User: A glutamate on a helix, met by both a tyrosine and an arginine of the binder, marks this site on a helix-turn-helix transcriptional regulator from Bacillota. The binder is a nanobody, numbered sequentially along its chain.

Target: MNTKIKEIKMYLKRLRDLREDMDLKQSEIAKILNIQQTVYSRYERGFQNIPLEHLIKLANMYNVSLDYIFGRTNNKKINQ

Starting nanobody: EVKLVESGGGLVQPGGSLRLSCAASGRIDSIYIMGWYRQTPGKQRDLVAGITRDGSLFYGDSVKGRFTISRDNTKNTVYLQMNSLKPEDTAVYYCAARLAPSPDEIPRLYWGQGTQVTVSS

This is the structural model for those sequences.
């Protein structure tokens, strides 16, 4: 499996794990982002790329860095 | 730990209005989402409305346009203004608070005790 595929799988898994850690349904995240649940489901399943504005909003809501979401660190904190 | 206290429920005629309140206390700085869910007997709790820490509002489909959620940060209180009430809105309404992810904090979702809203002639 090439590196690009591993990075895509990591960020999808981290988005799902963050949502589940807050006990949120996909439909609730979709409403927060003002999109349809089916669109958010496609983000998490990798069938549609998440727009940068939605990714930033989720990172801020979850209080995690983008580096954590993309798997470049295991540290969730934004600051050292 | 977060404590949530609901108030404002009651009996109202169809077409009427009610305003629910939910006051939060305890570790309120960790709350990232507050909102309202409702439950009828034999069914799961359904989303009614929520507000995120940054002020984004979201609503369940059946109440959009009729209900308005708002927040008073000075009192750590969220409100649900319910207008144009229908018999289908009859339920127990629960306040919910979701905390930011933390390695050592469980649970991440807190519920109030619920307040009954009954819409009937």
């Amino acid at each position: 499996m090439n590196t690009k595929i591993k990075e895509i799988k990591m960020y999808l898994k981290r988005l799902r794990d963050l949502r589940e850690d807050m006990d949120l349904k996909q439909s609730e995240i979709a409403k927060i982002l003002n999109i349809q649940q089916t669109v958010y489901s496609r983000y998490e399943r990798g069938f549609q790329n998440i727009p940068l504005e939605h990714l930033i909003k989720l990172a801020n809501m979850y209080n995690v860095s983008l580096d954590y979401i993309f798997g470049r660190t295991n540290n969730k904190k934004i600051n050292q | 730990e977060v404590k949530l206290v609901e108030s404002g429920g009651g009996l109202v005629q169809p077409g009427g209005s009610l305003r629910l309140s939910c006051a939060a206390s305890g570790r309120i700085d960790s709350i990232y989402i507050m909102g309202w869910y409702r439950q009828t007997p034999g069914k799961q709790r359904d989303l009614v409305a929520g507000i995120t820490r940054d002020g984004s509002l979201f609503y369940g489909d059946s109440v959009k346009g009729r209900f308005t959620i708002s927040r008073d940060n000075t009192k750590n209180t969220v409100y649900l203004q319910m207008n144009s009430l229908k018999p289908e809105d009859t339920a127990v309404y629960y306040c919910a608070a979701r905390l930011a992810p933390s390695p050592d904090e469980i649970p991440r979702l807190y519920w109030g005790q619920g307040t009954q809203v009954t819409v009937s002639s």

How do they meet?

Reply: The glutamate, target E28, hydrogen-bonds to binder Y37 and forms a salt bridge with binder R98. Binder D54, D61 and R108 pair with target K57, K31 and D21, respectively, while nonpolar side chains cover target M22, L24 and I32. All structures and effects described here come from computation, and none has been checked by experiment.

User: With the start as the current lead, what does Y32V+F58E do?

Reply: It is predicted to be severely damaging. In the current lead, CDR1's Y32 lies against target M61 and hydrogen-bonds to target N63, while CDR2's F58 covers target K31 and I32. The mutant cannot be placed reliably, and the two changes cannot be judged separately.

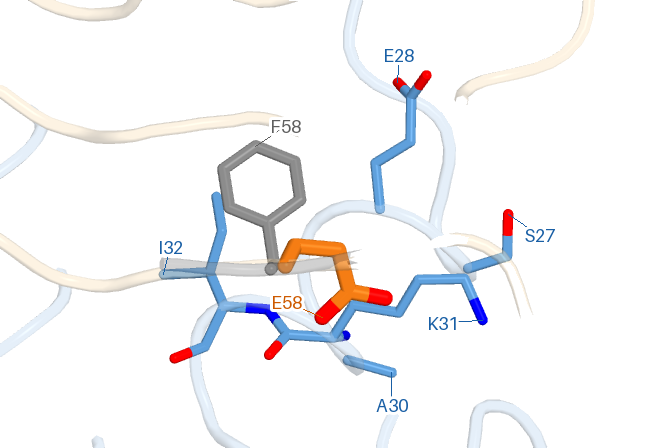
F58E overlaid on the earlier pose near target E28, K31 and I32, with the old side chain gray, the new one orange and target residues blue. Here and below, any dashes link polar atoms that lie close in one sampled model; the text follows the consensus of the predictions, so the two can differ.

User: What about S56W, in CDR2?

Reply: Computed binding goes down. The serine hydrogen-bonds to target K57, and tryptophan replaces its hydroxyl with a bulky ring. That may explain the loss, though the mutant's pose is uncertain.

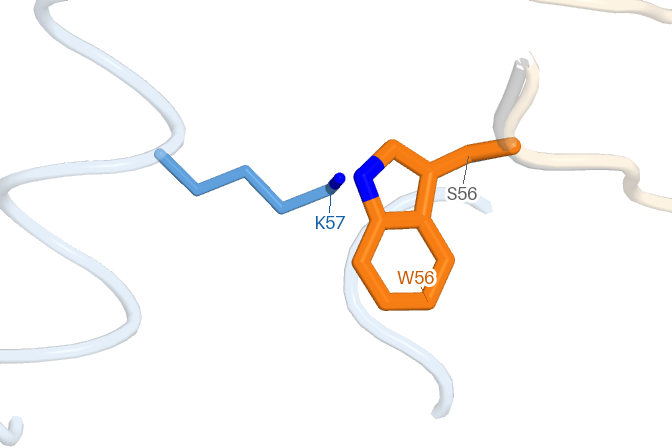
S56W overlaid on the earlier pose beside target K57.

User: And F58S?

Reply: This is predicted to destabilize the complex greatly, and no dependable pose emerges. Serine is probably too small and polar to replace a ring resting on target I32 and the hydrocarbon stem of target K31.

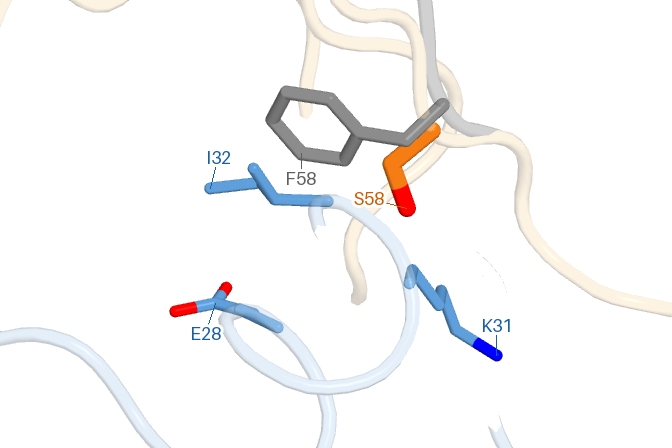
F58S overlaid on the earlier pose near target E28, K31 and I32.

User: How does S56Y+F58V fare?

Reply: Computed binding falls sharply. The new contacts are unclear, but valine may cover target K31 and I32 less fully than phenylalanine, and tyrosine may overshoot serine's partner, target K57.

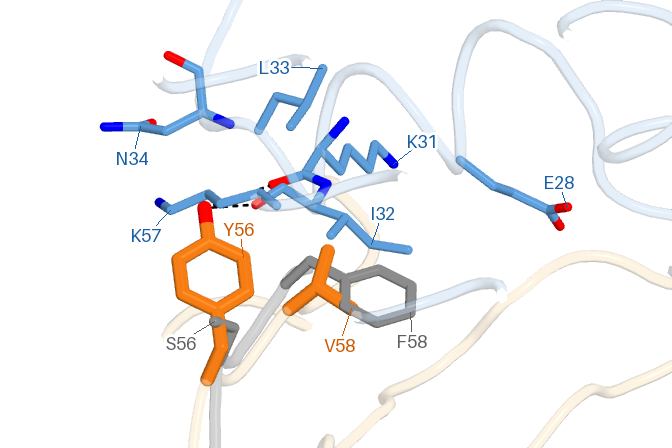
S56Y+F58V with target K31, I32 and K57.

User: And S56K+F58Y?

Reply: The pair is predicted to be very damaging. Lysine would bring a positive charge toward target K57, and tyrosine would add a hydroxyl near target K31 and I32. Without a trustworthy pose, either explanation is conjecture.

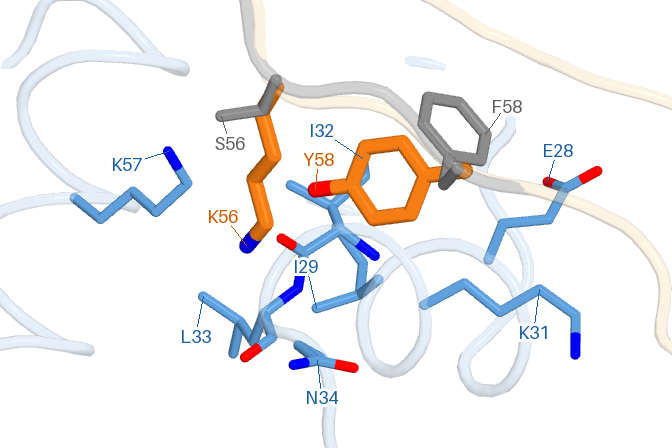
S56K+F58Y overlaid on the earlier pose near target K31, I32 and K57.

User: What happens with S56T+P101F?

Reply: It is predicted to be advantageous and becomes the current lead. Threonine keeps the hydrogen bond to target K57 and, with an extra methyl group, also packs against it. In CDR3, position 101 trades target M22 and Y62 for target D21 and K76, while binder Y32 gains contact with target M22. Either change could supply the benefit.

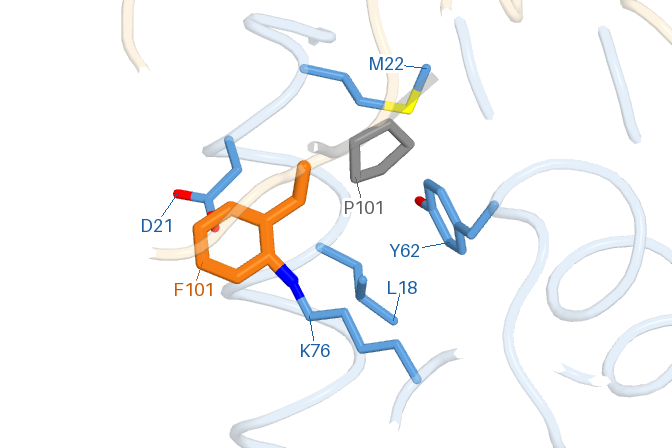
P101F with target D21, M22, Y62 and K76.

User: What does D54W do on that background?

Reply: Computed binding drops steeply. The CDR2 aspartate forms a salt bridge with target K57, which neutral tryptophan cannot replace. The mutant has no well-defined pose, so lost charge and added bulk both remain plausible causes.

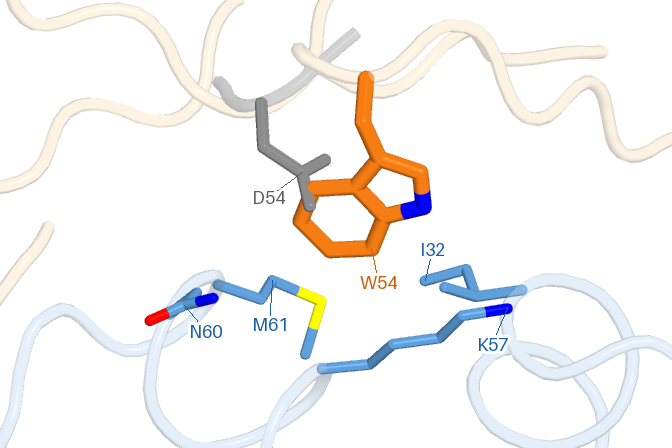
D54W with target K57, N60 and M61.

User: And Y32N?

Reply: It is predicted to stabilize the complex, so it joins the current lead. Tyrosine touches target M22, Y62 and N63, hydrogen-bonding to the last. Asparagine keeps the M22 contact and bonds instead to the backbone of target M61 and Y62. Binder I33, R53 and D54 also gain packing against target M61, N63 and N60, respectively, suggesting that the shorter side chain lets the loops settle closer.

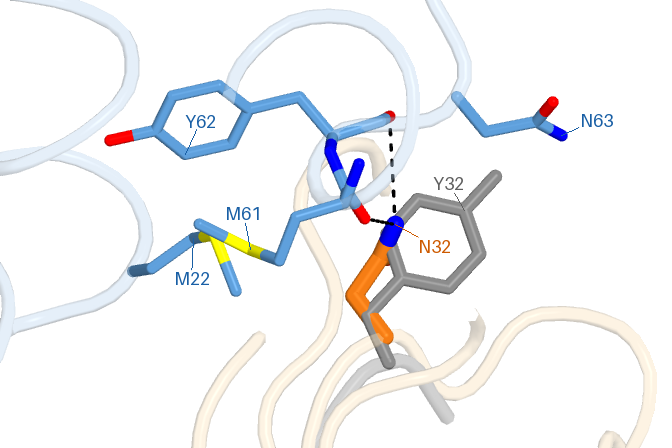
Y32N with target M22, M61, Y62 and N63.

User: What about A100I, in CDR3?

Reply: This change is predicted to be highly damaging. Alanine sits against target M22, whereas isoleucine only grazes target Y62 and N63. Binder N32 loses its bond to the target Y62 backbone, and binder R53 and D54 lose their new packing. The branched side chain may wedge the surfaces apart.

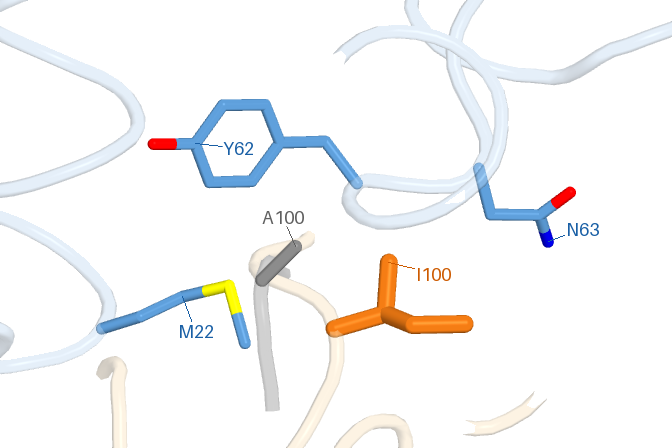
A100I with target M22, Y62 and N63.

User: And E105I+L109V, in the same loop?

Reply: Computed binding decreases. Position 105 has no lasting target contact either way, and valine touches target D23 just as leucine does. Binder N32, R53 and D54 lose packing elsewhere, but the local contacts do not explain why.

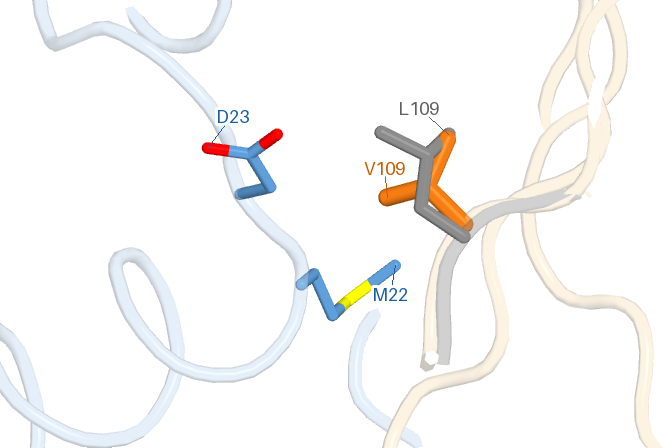
L109V with target M22 and D23.

User: How does R98G do?

Reply: It is predicted to destabilize the complex severely. This CDR3 arginine hydrogen-bonds to the backbone of target M22 and D23 and leans on target L24. Glycine has no side chain for either job, which probably explains why the mutant finds no convincing placement.

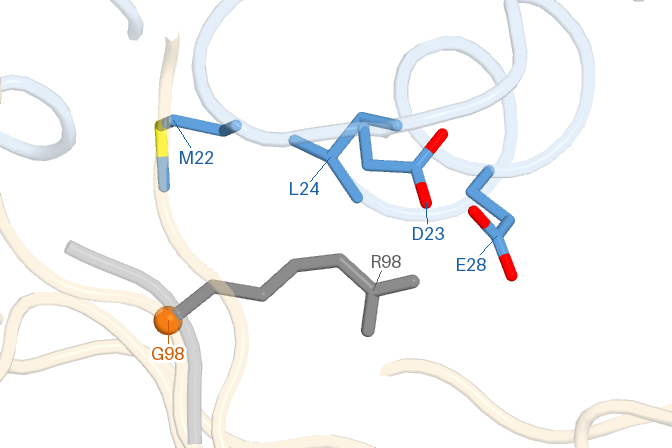
R98G overlaid on the earlier pose near target M22, D23, L24 and E28.

User: And R53H+R98L?

Reply: Computed binding goes down a long way, leaving the pose unresolved. Leucine's side chain cannot donate arginine's hydrogen bonds to target M22 and D23. Histidine in CDR2 may also disturb the contact between binder R53 and target N63.

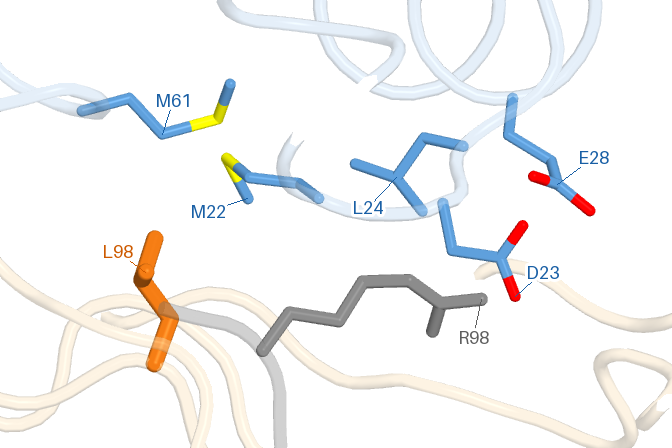
R98L with target M22, D23, L24 and E28.

User: What does I33F do, in CDR1?

Reply: It is predicted to be strongly damaging. Isoleucine nestles among target M22, L24 and M61. Phenylalanine is also nonpolar, so size or shape is the likelier problem, although no reliable pose confirms this.

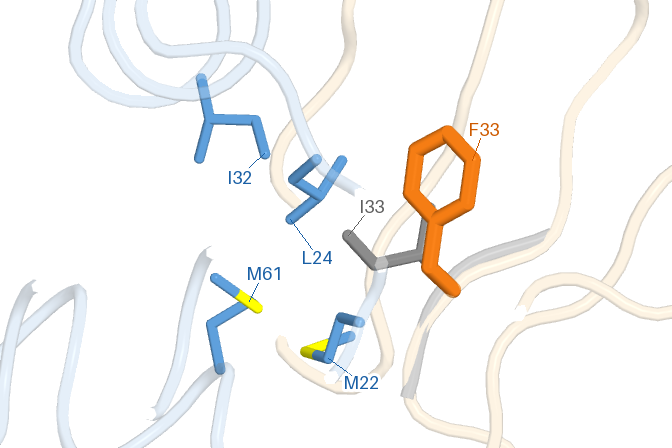
I33F overlaid on the earlier pose near target M22, L24 and M61.

User: And L99G+F101L?

Reply: Computed binding goes up, and both changes enter the current lead. Beforehand, binder L99 only brushes target M22, and binder F101 rests on target L18, V64 and K76. Neither replacement touches the target steadily. Binder R53 gains target N60 and M61, and binder I106 gains target D21, while binder I33, D54 and A100 give up some packing. CDR3 may be rearranging, but neither change can be credited alone.

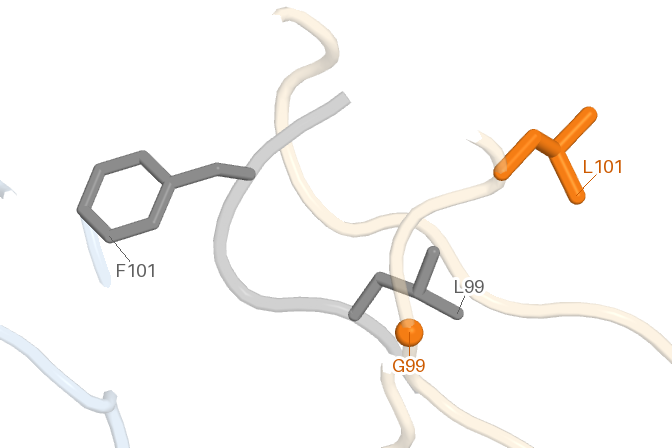
L99G+F101L with the old binder overlaid on the new pose and no target residue near enough to draw.

User: What about D54P+T56E?

Reply: Together they are predicted to destabilize the complex. The salt bridge to target K57 moves from binder position 54 to 56, and proline touches target N60 and M61. Threonine's hydrogen bond and its contact with target I32 disappear, while binder R53 swaps packing on target N60 and M61 for a hydrogen bond to target N63. The relocated charge seems to compensate only partly.

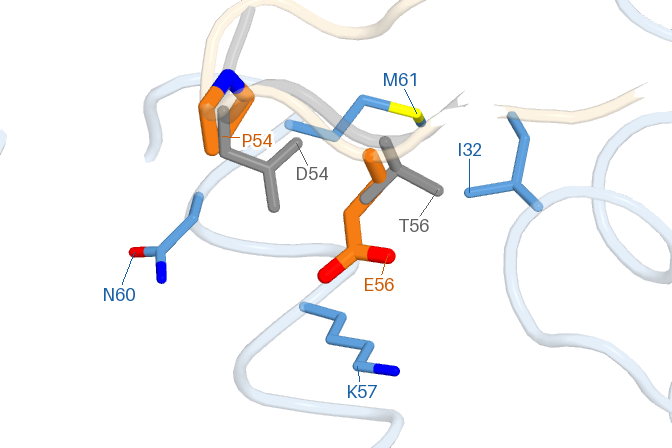
D54P+T56E with target I32, K57, N60 and M61.

User: And Y59I+R98W?

Reply: Computed binding plunges. Position 59 in CDR2 merely skims target K31 before and after. Tryptophan lacks the bonds that arginine makes in the current lead, including the salt bridge to target E28, and lies against target L18, D21, M22 and Y62, bonding to the Y62 backbone. The pose shifts and binder N32 and I33 exchange some partners, apparently for a poorer fit.

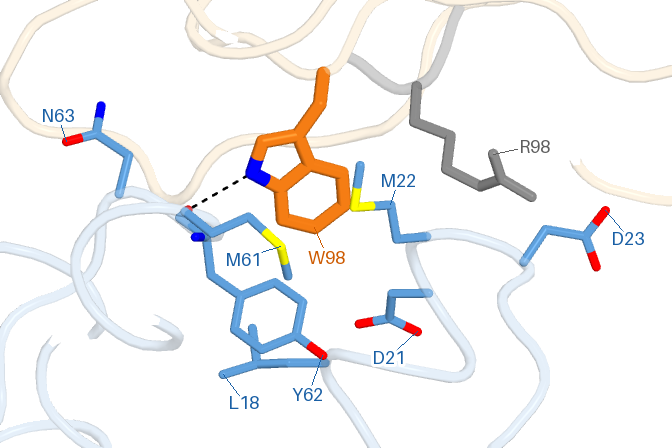
R98W with target L18, D21, M22 and Y62.

User: How does L109Y fare?

Reply: It is predicted to be very damaging. Both side chains touch target D23, but binder R98 loses its salt bridge to target E28, and binder I106 leaves target D21. Binder P103 and P107 now meet target K77 and D21, respectively, so the larger ring may displace CDR3.

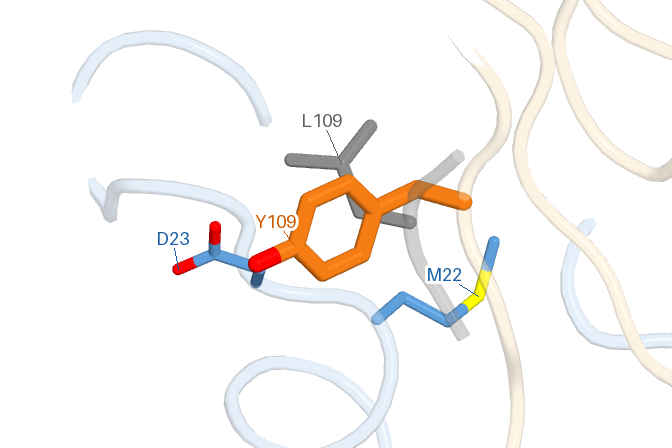
L109Y with target M22 and D23.

User: Which design ranks highest overall?

Reply: The current lead, with Y32N+S56T+L99G+P101L relative to the start. Its computed binding is far better, and its interface is modelled with confidence.

Sequence: EVKLVESGGGLVQPGGSLRLSCAASGRIDSINIMGWYRQTPGKQRDLVAGITRDGTLFYGDSVKGRFTISRDNTKNTVYLQMNSLKPEDTAVYYCAARGALSPDEIPRLYWGQGTQVTVSS

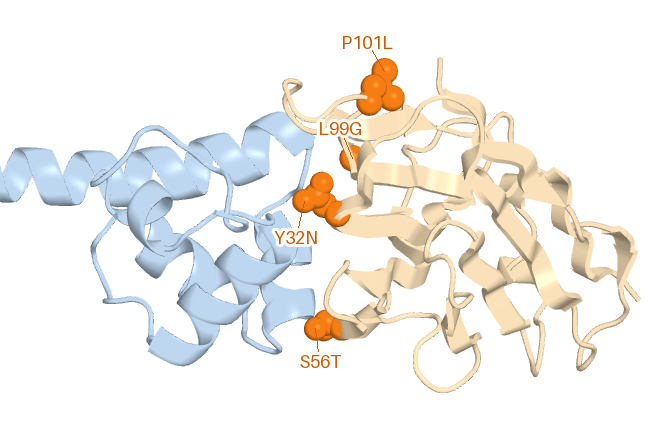
The whole final complex, with the target pale blue, the binder pale orange and side chains that differ from the start as orange spheres.

User: What does this target want from a binder?

Reply: The predictions favor arginine at binder position 98, reaching target E28 and the backbone of target M22 and D23, and asparagine at 32 for the backbone of target M61 and Y62. Target K57 is best served by aspartate at binder 54 with a small hydroxyl side chain at 56. For nonpolar packing, they favor phenylalanine at 58 over target K31 and I32, and isoleucine at 33 against target L24 and M61.

In CDR3, they favor alanine at 100, leucine at 109, and glycine at 99 together with leucine at 101. They disfavor bulky rings at binder 33, 54, 56 and 109, a small polar residue at 58, and loss of the arginine at 98.